# Editing a nanobody against a YdhG-like protein

The target was a YdhG-like domain-containing protein from Micrococcales.

Target sequence: MAPFETVEAYLSALSGPSRDAVERLRATILAELPGAEERISYGIPAFFVDGRVAMYVAGWKGHVSVYPIPEGDEAYAAETAPYVAGRGTLKFPLSAPLPLELVARTARLHLNRVRGTGQPAG

Starting nanobody, numbered sequentially: QVQLVESGGGLVQAGGSLRLSCTASGRTSNILDMAWFRQAPGKEREFLATVMLIFGITYYMDSVKGRFTISRDKGKNTVYLQMDSLKPEDTAVYYCTAERMGYESTEYWGQGTQVTVSS

Structure prediction before any mutation:
């Protein structure tokens, strides 16, 4: 299968429930990442801030996923624990409500990481 | 397919240091992270540290934070585990592992390298 060239092409290829879920994740993430550039990277949607990759999202048959899991405080770690798959994936089943507030917080943590680690300090 | 090859294990005195390395080869373009685990005889594998290669993020378990440092070689899929202030309880087989972004978190594991810390 040829790689998708645009996020819109990627979304169009998803099943209805998966597409709806990824669109909601995308909207939530974009609201938290002002000025983010969207691209397809490694075959899935990626969000870039200031030229650096902040996060990825993907839609699958029975779930959606977000990469990577950012470092957060103990409350964040506890709230993400039910969704952790492996070491770097948050996996949200399509059979349950999407925790969009948690996704928003995840995006904010990645924004802080990208801008905090990308700062010119000499 | 991802192949992982560890090296750098051996025997070291308590208080000493070792540097482990792990190189990933094969279909490596979408590796999410490379990580180190260890397994002492009769115990479960224990996560130690990871680096999210695309993102440059590192994460450590508290038990090794400050003593162990994970790092990577830019431009290659090679990670290192620098282990300082080693203790006899650090004796274990150390494994490199990798996960890719995909439908499921597919884990790949190396053969392991023995680290023995003598008192």
């Amino acid at each position: 299968m040829a790689p998708f060239e645009t996020v819109e092409a990627y979304l169009s290829a998803l099943s209805g429930p998966s597409r709806d879920a990824v669109e909601r994740l995308r909207a939530t993430i974009l609201a938290e990442l002002p000025g983010a550039e969207e691209r397809i990277s490694y075959g899935i949607p990626a969000f870039f801030v200031d030229g650096r990759v902040a996060m990825y999202v993907a839609g699958w048959k029975g779930h959606v996923s977000v990469y990577p899991i950012p470092e957060g405080d103990e409350a964040y770690a506890a709230e993400t624990a039910p969704y952790v798959a492996g070491r770097g994936t948050l996996k949200f089943p399509l059979s349950a409500p999407l925790p969009l507030e948690l996704v928003a917080r995840t995006a904010r943590l990645h924004l802080n990481r990208v801008r905090g680690t990308g700062q010119p300090a000499g | 397919q991802v192949q992982l090859v560890e090296s750098g294990g051996g025997l070291v005195q308590a208080g000493g240091s070792l540097r482990l390395s792990c190189t990933a080869s094969g279909r490596t373009s979408n590796i999410l992270d490379m990580a180190w685990f260890r397994q002492a005889p009769g115990k479960e594998r224990e996560f130690l540290a990871t680096v999210m290669l695309i993102f440059g993020i590192t994460y450590y378990m508290d038990s090794v934070k400050g003593r162990f440092t994970i790092s990577r070689d830019k431009g290659k899929n090679t990670v290192y585990l620098q282990m300082d202030s080693l203790k006899p309880e650090d004796t274990a087989v150390y494994y490199c592992t990798a996960e890719r972004m995909g439908y499921e978190s597919t884990e790949y594991w190396g053969q392991g390298t023995q680290v023995t810390v003598s008192s």

All structures and binding effects described here were computed, and none was measured.

## 1. L32K/T97S/G102F

In the starting nanobody, CDR1 Leu32 rested against target Tyr67 and Gly88. In CDR3, Thr97 grazed target Arg87, and the Gly102 backbone hydrogen-bonded to target Tyr67.

This design scored level with the start and was not kept. The pose shifted: Lys32 touched target Tyr67, Ser97 hydrogen-bonded to target Arg87, and Phe102 reached the target's N-terminus. Binder Glu99 lost its hydrogen bond to the Arg87 backbone, so gains and losses may have cancelled.

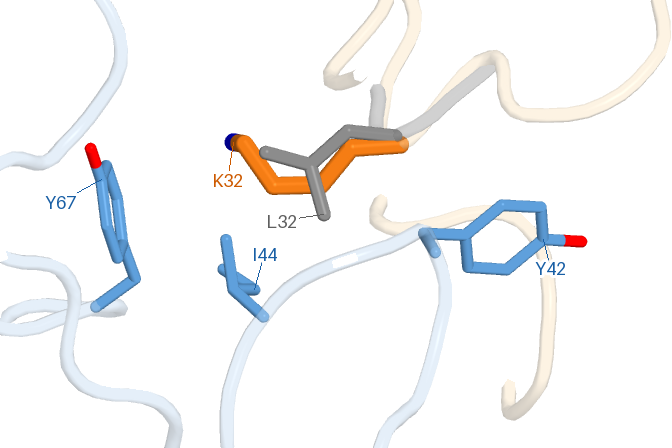
L32K near target Tyr42, Ile44 and Tyr67, with the old side chain in gray (overlaid on the new pose), the new one in orange and target residues in blue. Throughout, dashed lines are the polar contacts of just the one model drawn; some don't hold up in repeat predictions, and the text doesn't count them.

## 2. M52D

Met52 in CDR2 lay against target Gly88. Replacing it with aspartate was predicted to impair binding severely, and the edit was dropped. No reliable pose emerged. A short carboxylate probably paid for shedding water here while offering little packing in return.

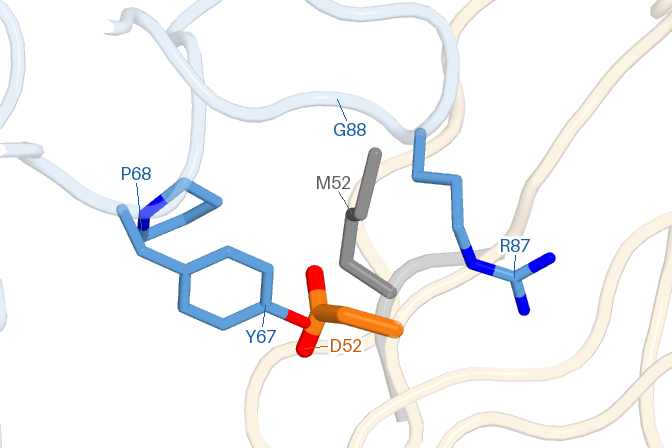
M52D with target Tyr67, Pro68, Arg87 and Gly88.

## 3. D33R/F55I/Y103H

CDR1 Asp33 formed a salt bridge with target Arg87, and CDR2 Phe55 covered target Val53, Ala54, Tyr56 and Pro68. CDR3 Tyr103 contacted target Trp60 and His63.

The combination underperformed the start in silico and was discarded. Its placement was too uncertain to read contacts from. Facing the target's arginine with another arginine was a plausible cause, but the other edits also changed contacting rings.

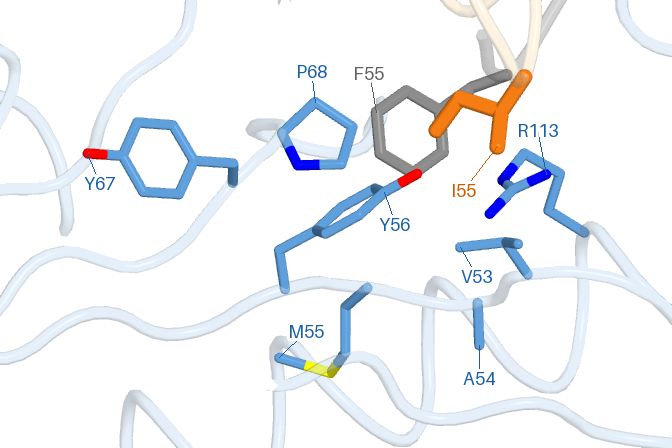
F55I with target Val53, Ala54, Tyr56 and Pro68.

## 4. D33S

Here only binder Asp33, the partner of target Arg87, changed. The predicted effect was negative, so aspartate stayed. The serine design had no dependable pose, suggesting that a neutral hydroxyl could not substitute for the charge pair.

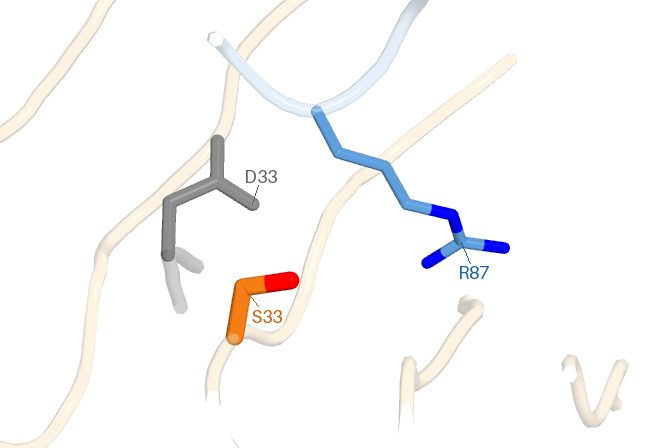
D33S beside target Arg87.

## 5. L32Y

Binder Leu32, which touched target Tyr67 and Gly88, became tyrosine. This design scored far below the start and was set aside. Without a credible pose, contacts could not explain why, though the ring's bulk or its polar tip may have fitted poorly.

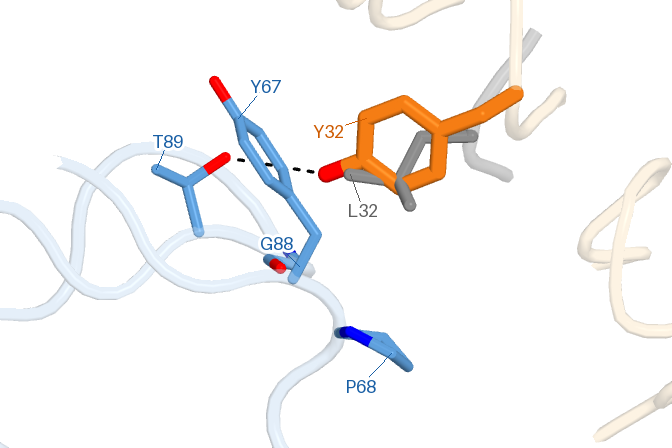
L32Y with target Tyr67, Pro68, Gly88 and Thr89.

## 6. Y103V

Binder Tyr103 leaned on target Trp60 and His63, and its backbone hydrogen-bonded to the histidine. Valine left predicted binding essentially unchanged and was not adopted. Val103 only brushed target Trp60 and Tyr67, so the tyrosine's contacts apparently contributed little in this pose.

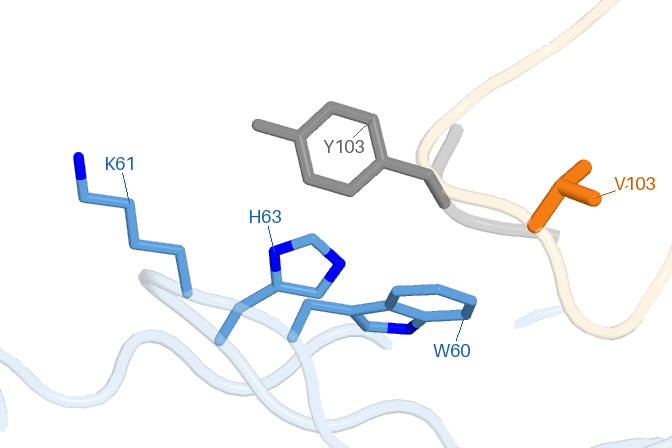
Y103V near target Trp60, Lys61 and His63.

## 7. M52F

Binder Met52, in contact with target Gly88, became phenylalanine. The edit was computed to be favorable, and this became the working design.

Phe52 kept the Gly88 contact and added target Pro68 and Arg87, while binder Tyr59 reached target Glu71. A flat, rigid ring probably covered the proline and the exposed backbone around the glycine better than flexible methionine did.

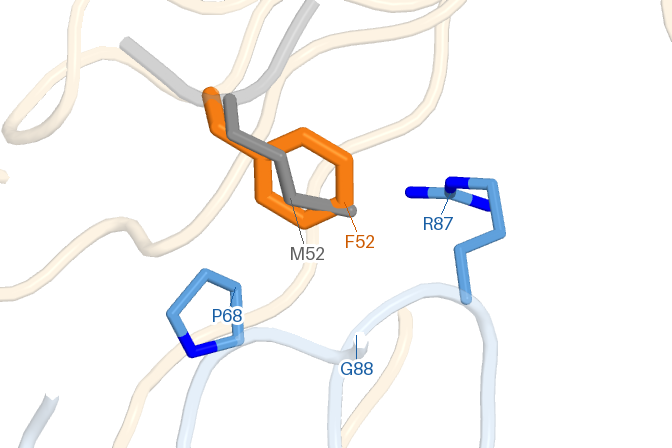
M52F with target Pro68, Arg87 and Gly88.

## 8. M101F

In CDR3, Met101 nestled among target Tyr42, Ile44, Tyr56 and Tyr67. Phenylalanine scored below the working design and was not retained.

Phe101 touched the tyrosines but lost Ile44. Binder Glu99 gained a salt bridge to target Arg87, but binder Asn30 and Phe37 left target Tyr42 and Arg87, respectively. The site seemed to accommodate an aliphatic chain more easily than a ring.

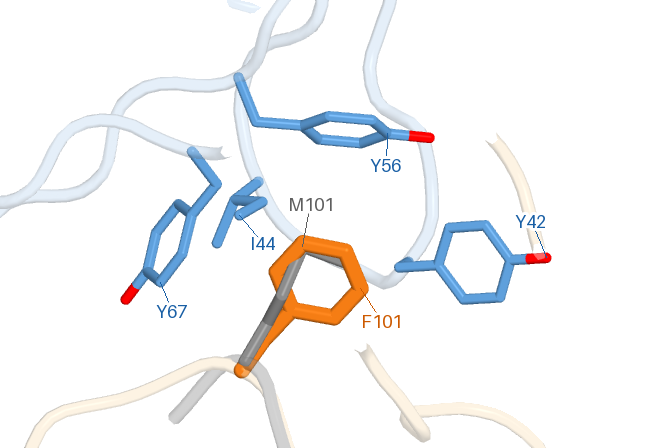
M101F among target Tyr42, Ile44, Tyr56 and Tyr67.

## 9. I54Y

Ile54 in CDR2 sat against target Tyr42 and Tyr56. With tyrosine there, the design underperformed the working design in silico and was dropped.

Tyr54 retained only the Tyr42 contact, and the binder's framework residues Phe37 and Phe47 came away from target Arg87. The larger side chain may have disturbed how the whole nanobody sat.

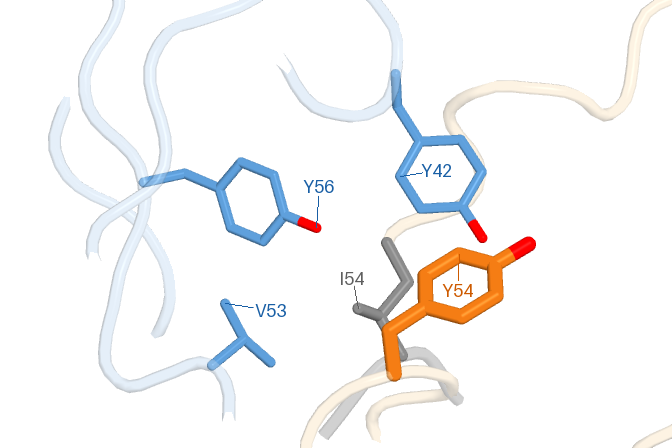
I54Y with target Tyr42, Val53 and Tyr56.

## 10. E99D

CDR3 Glu99 lay along target Gly86 and Arg87, hydrogen-bonding to the arginine's backbone. Shortening it was predicted to impair binding, so glutamate remained.

Asp99 made a salt bridge with Arg87 but lost the packing and the backbone bond. The charge was unchanged, so glutamate's extra reach probably mattered.

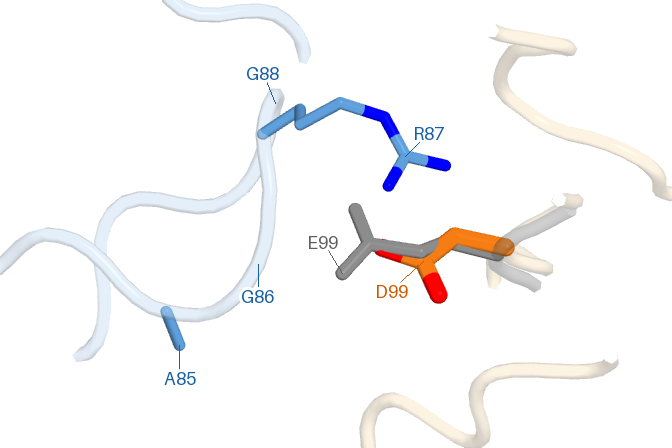
E99D beside target Gly86, Arg87 and Gly88.

## 11. D33E/G102R/Y103M

In the working design, Asp33 paired with target Arg87, Gly102 skimmed target Trp60 and Tyr67, and Tyr103 rested on Trp60. The predicted effect of editing them together was strongly negative, and none was kept.

Glu33 preserved the salt bridge, Arg102 made only glancing contact, and Met103 stayed on Trp60 while its backbone bonded to target His63. Binder Glu99 traded packing on Arg87 for hydrogen bonds to target Gly88 and Thr89. These modest changes did not explain so large a drop.

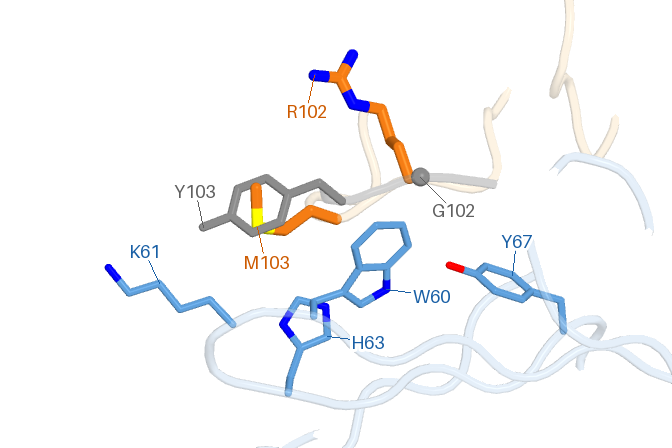
Y103M and G102R near target Trp60, His63 and Tyr67.

## 12. I54V/G102L/Y103L

Binder Ile54 contacted target Tyr42 and Tyr56, while binder Gly102 and Tyr103 lay by target Trp60. This set was computed to be unfavorable, leaving the working design unchanged.

Both leucines touched Trp60, and Leu103 also met target His63. However, Val54 lost Tyr56, and binder Asn30 and Phe37 lost their packing. Those losses may have outweighed the gains, though no single edit could be blamed.

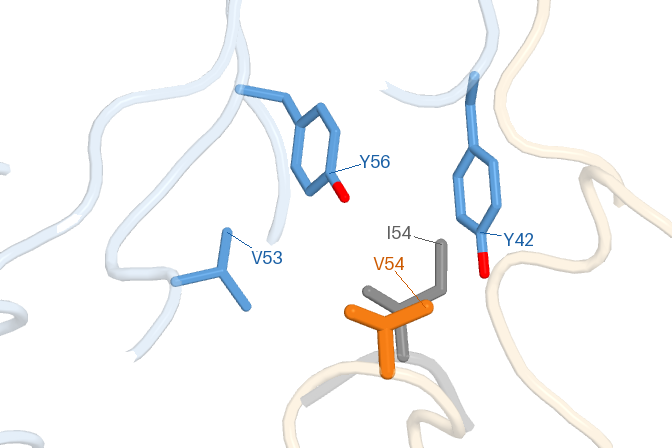
I54V with target Tyr42, Val53 and Tyr56.

## 13. D33E

Binder Asp33, salt-bridged to target Arg87, was lengthened with no other change. The result scored below the working design and was not carried forward.

Glu33 still made the bridge, but binder Ala35 and Glu99 no longer packed against the arginine. The longer chain probably upset the fit around Arg87. This edit may also have explained part of the drop in design 11.

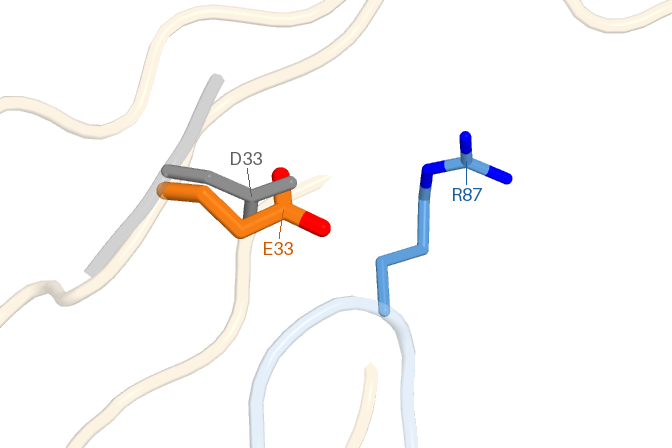
D33E beside target Arg87.

## 14. L32Y

Tyrosine again replaced binder Leu32 against target Tyr67 and Gly88, now with Phe52 present. It underperformed the working design by a wide margin in silico and was discarded. Once more no trustworthy pose appeared, so the problem seemed independent of the change at position 52.

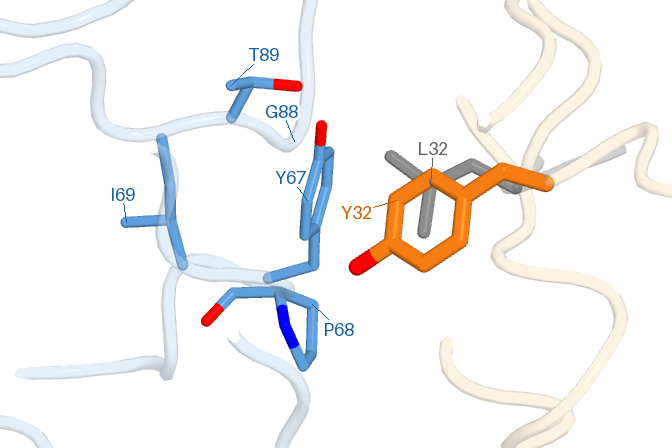
L32Y with target Tyr67, Pro68, Ile69, Gly88 and Thr89.

## 15. L32F

The same Leu32, lying on target Tyr67 and Gly88, next became phenylalanine. This edit was predicted to improve binding and joined M52F in the working design.

The pose shifted, placing Phe32 against target Tyr42, Tyr56 and Tyr67. Binder Phe47 reached target Gly88, Phe52 reached target Thr89, and Thr50 hydrogen-bonded to the target's Arg87 backbone. Binder Asp33, Ala35 and Phe37 gave up packing on that arginine.

Aromatic packing likely drove the gain. Since phenylalanine and tyrosine differ only by a hydroxyl, that group, more than ring size, probably accounted for the L32Y results.

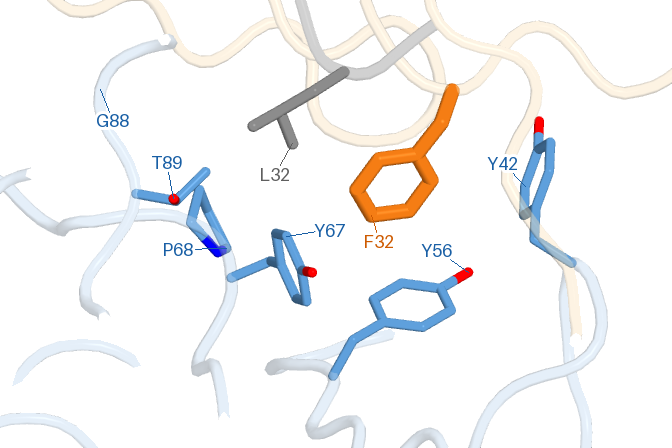
L32F with target Tyr42, Tyr56 and Tyr67.

## 16. I54V/M101L/G102I

In the shifted pose, binder Ile54 touched target Tyr42, Val53 and Tyr56, and Met101 touched target Ile44, Trp60 and Tyr67. Binder Gly102 shared a backbone hydrogen bond with target Tyr42. The edited nanobody outperformed the working design in silico and replaced it.

Val54 and Leu101 kept their predecessors' partners. Ile102 exchanged the hydrogen bond for packing on target Pro3, while binder Tyr103 left target Ala13. The new nonpolar contact may have helped, but no edit was tested alone. I54V had also appeared in the unfavorable design 12, so its own contribution remained unclear.

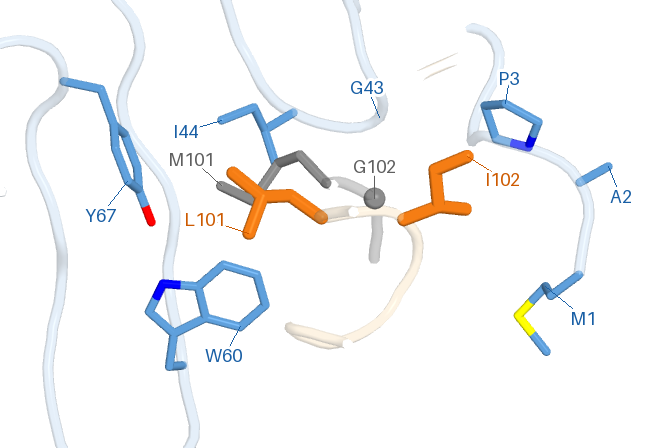
M101L and G102I with target Pro3, Ile44, Trp60 and Tyr67.

## 17. I31D

Ile31 in CDR1 made only slight contact with target Tyr42. Aspartate was computed to be highly unfavorable, so isoleucine stayed.

The pose became unreliable, which the loss of such a light contact did not explain. Ile31 may have supported the loop carrying binder Phe32 and Asp33, or the added charge may have been poorly tolerated.

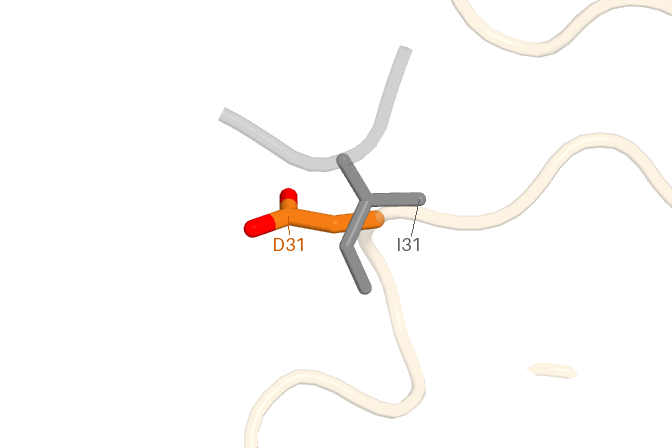
I31D, with no target residue close enough to be drawn.

## 18. T50G/V54I/S105Y

CDR2 Thr50 hydrogen-bonded to the backbone of target Arg87, and Val54 contacted target Tyr42, Val53 and Tyr56. CDR3 Ser105 grazed target Trp60. This design scored far below the working design and was not kept.

Gly50 made no stable contact, Ile54 kept the same partners, and Tyr105 settled on Trp60. Nearby packing rearranged, with binder Phe52 leaving target Thr89 and Ile57 leaving target Pro68. Removing Thr50's side chain was a plausible cause, although that edit was never isolated.

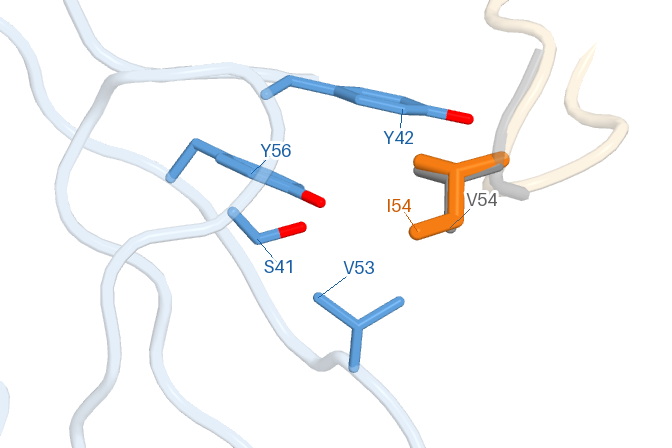
V54I with target Ser41, Tyr42, Val53 and Tyr56.

## The best design and what the target wants

Design 16 was the best overall, carrying L32F/M52F/I54V/M101L/G102I. It scored far above the start, with a confidently predicted interface.

Final sequence: QVQLVESGGGLVQAGGSLRLSCTASGRTSNIFDMAWFRQAPGKEREFLATVFLVFGITYYMDSVKGRFTISRDKGKNTVYLQMDSLKPEDTAVYYCTAERLIYESTEYWGQGTQVTVSS

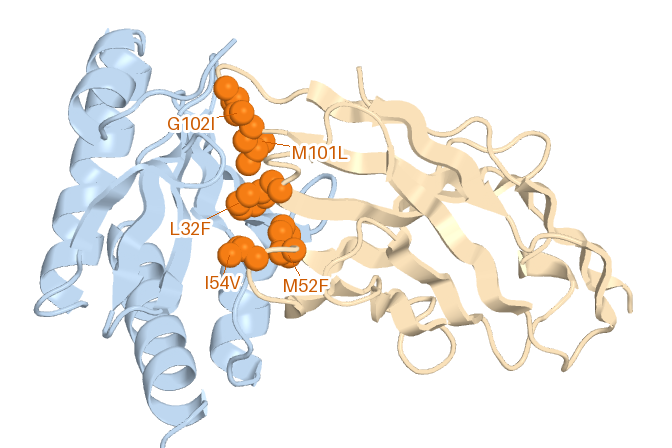
The final complex, with the target in pale blue, the binder in pale orange and side chains that differ from the start as orange spheres.

The predictions favored a close-fitting acidic cradle for target Arg87. In the final model, binder Asp33, Glu99 and Glu107 formed salt bridges with it, Thr50 and Thr97 supplied hydrogen bonds, and Phe37 and Phe47 packed against it. Length appeared to matter as well as charge, with aspartate preferred at 33 and glutamate at 99.

The target's tyrosine-rich face favored nonpolar side chains of the right shape. Phenylalanine suited binder position 32, against target Tyr42, Ile44, Tyr56 and Tyr67, and position 52, against target Pro68 and Thr89. Binder Phe55 covered the target strand from Val53 to Tyr56, though it was never edited alone. Aliphatic residues suited binder positions 54 and 101, while Ile102 added contact with the target's N-terminus.

The predictions argued against tyrosine at binder positions 32 and 54, phenylalanine at 101, aspartate at 31 or 52, and removing or resizing the acids at 33 and 99.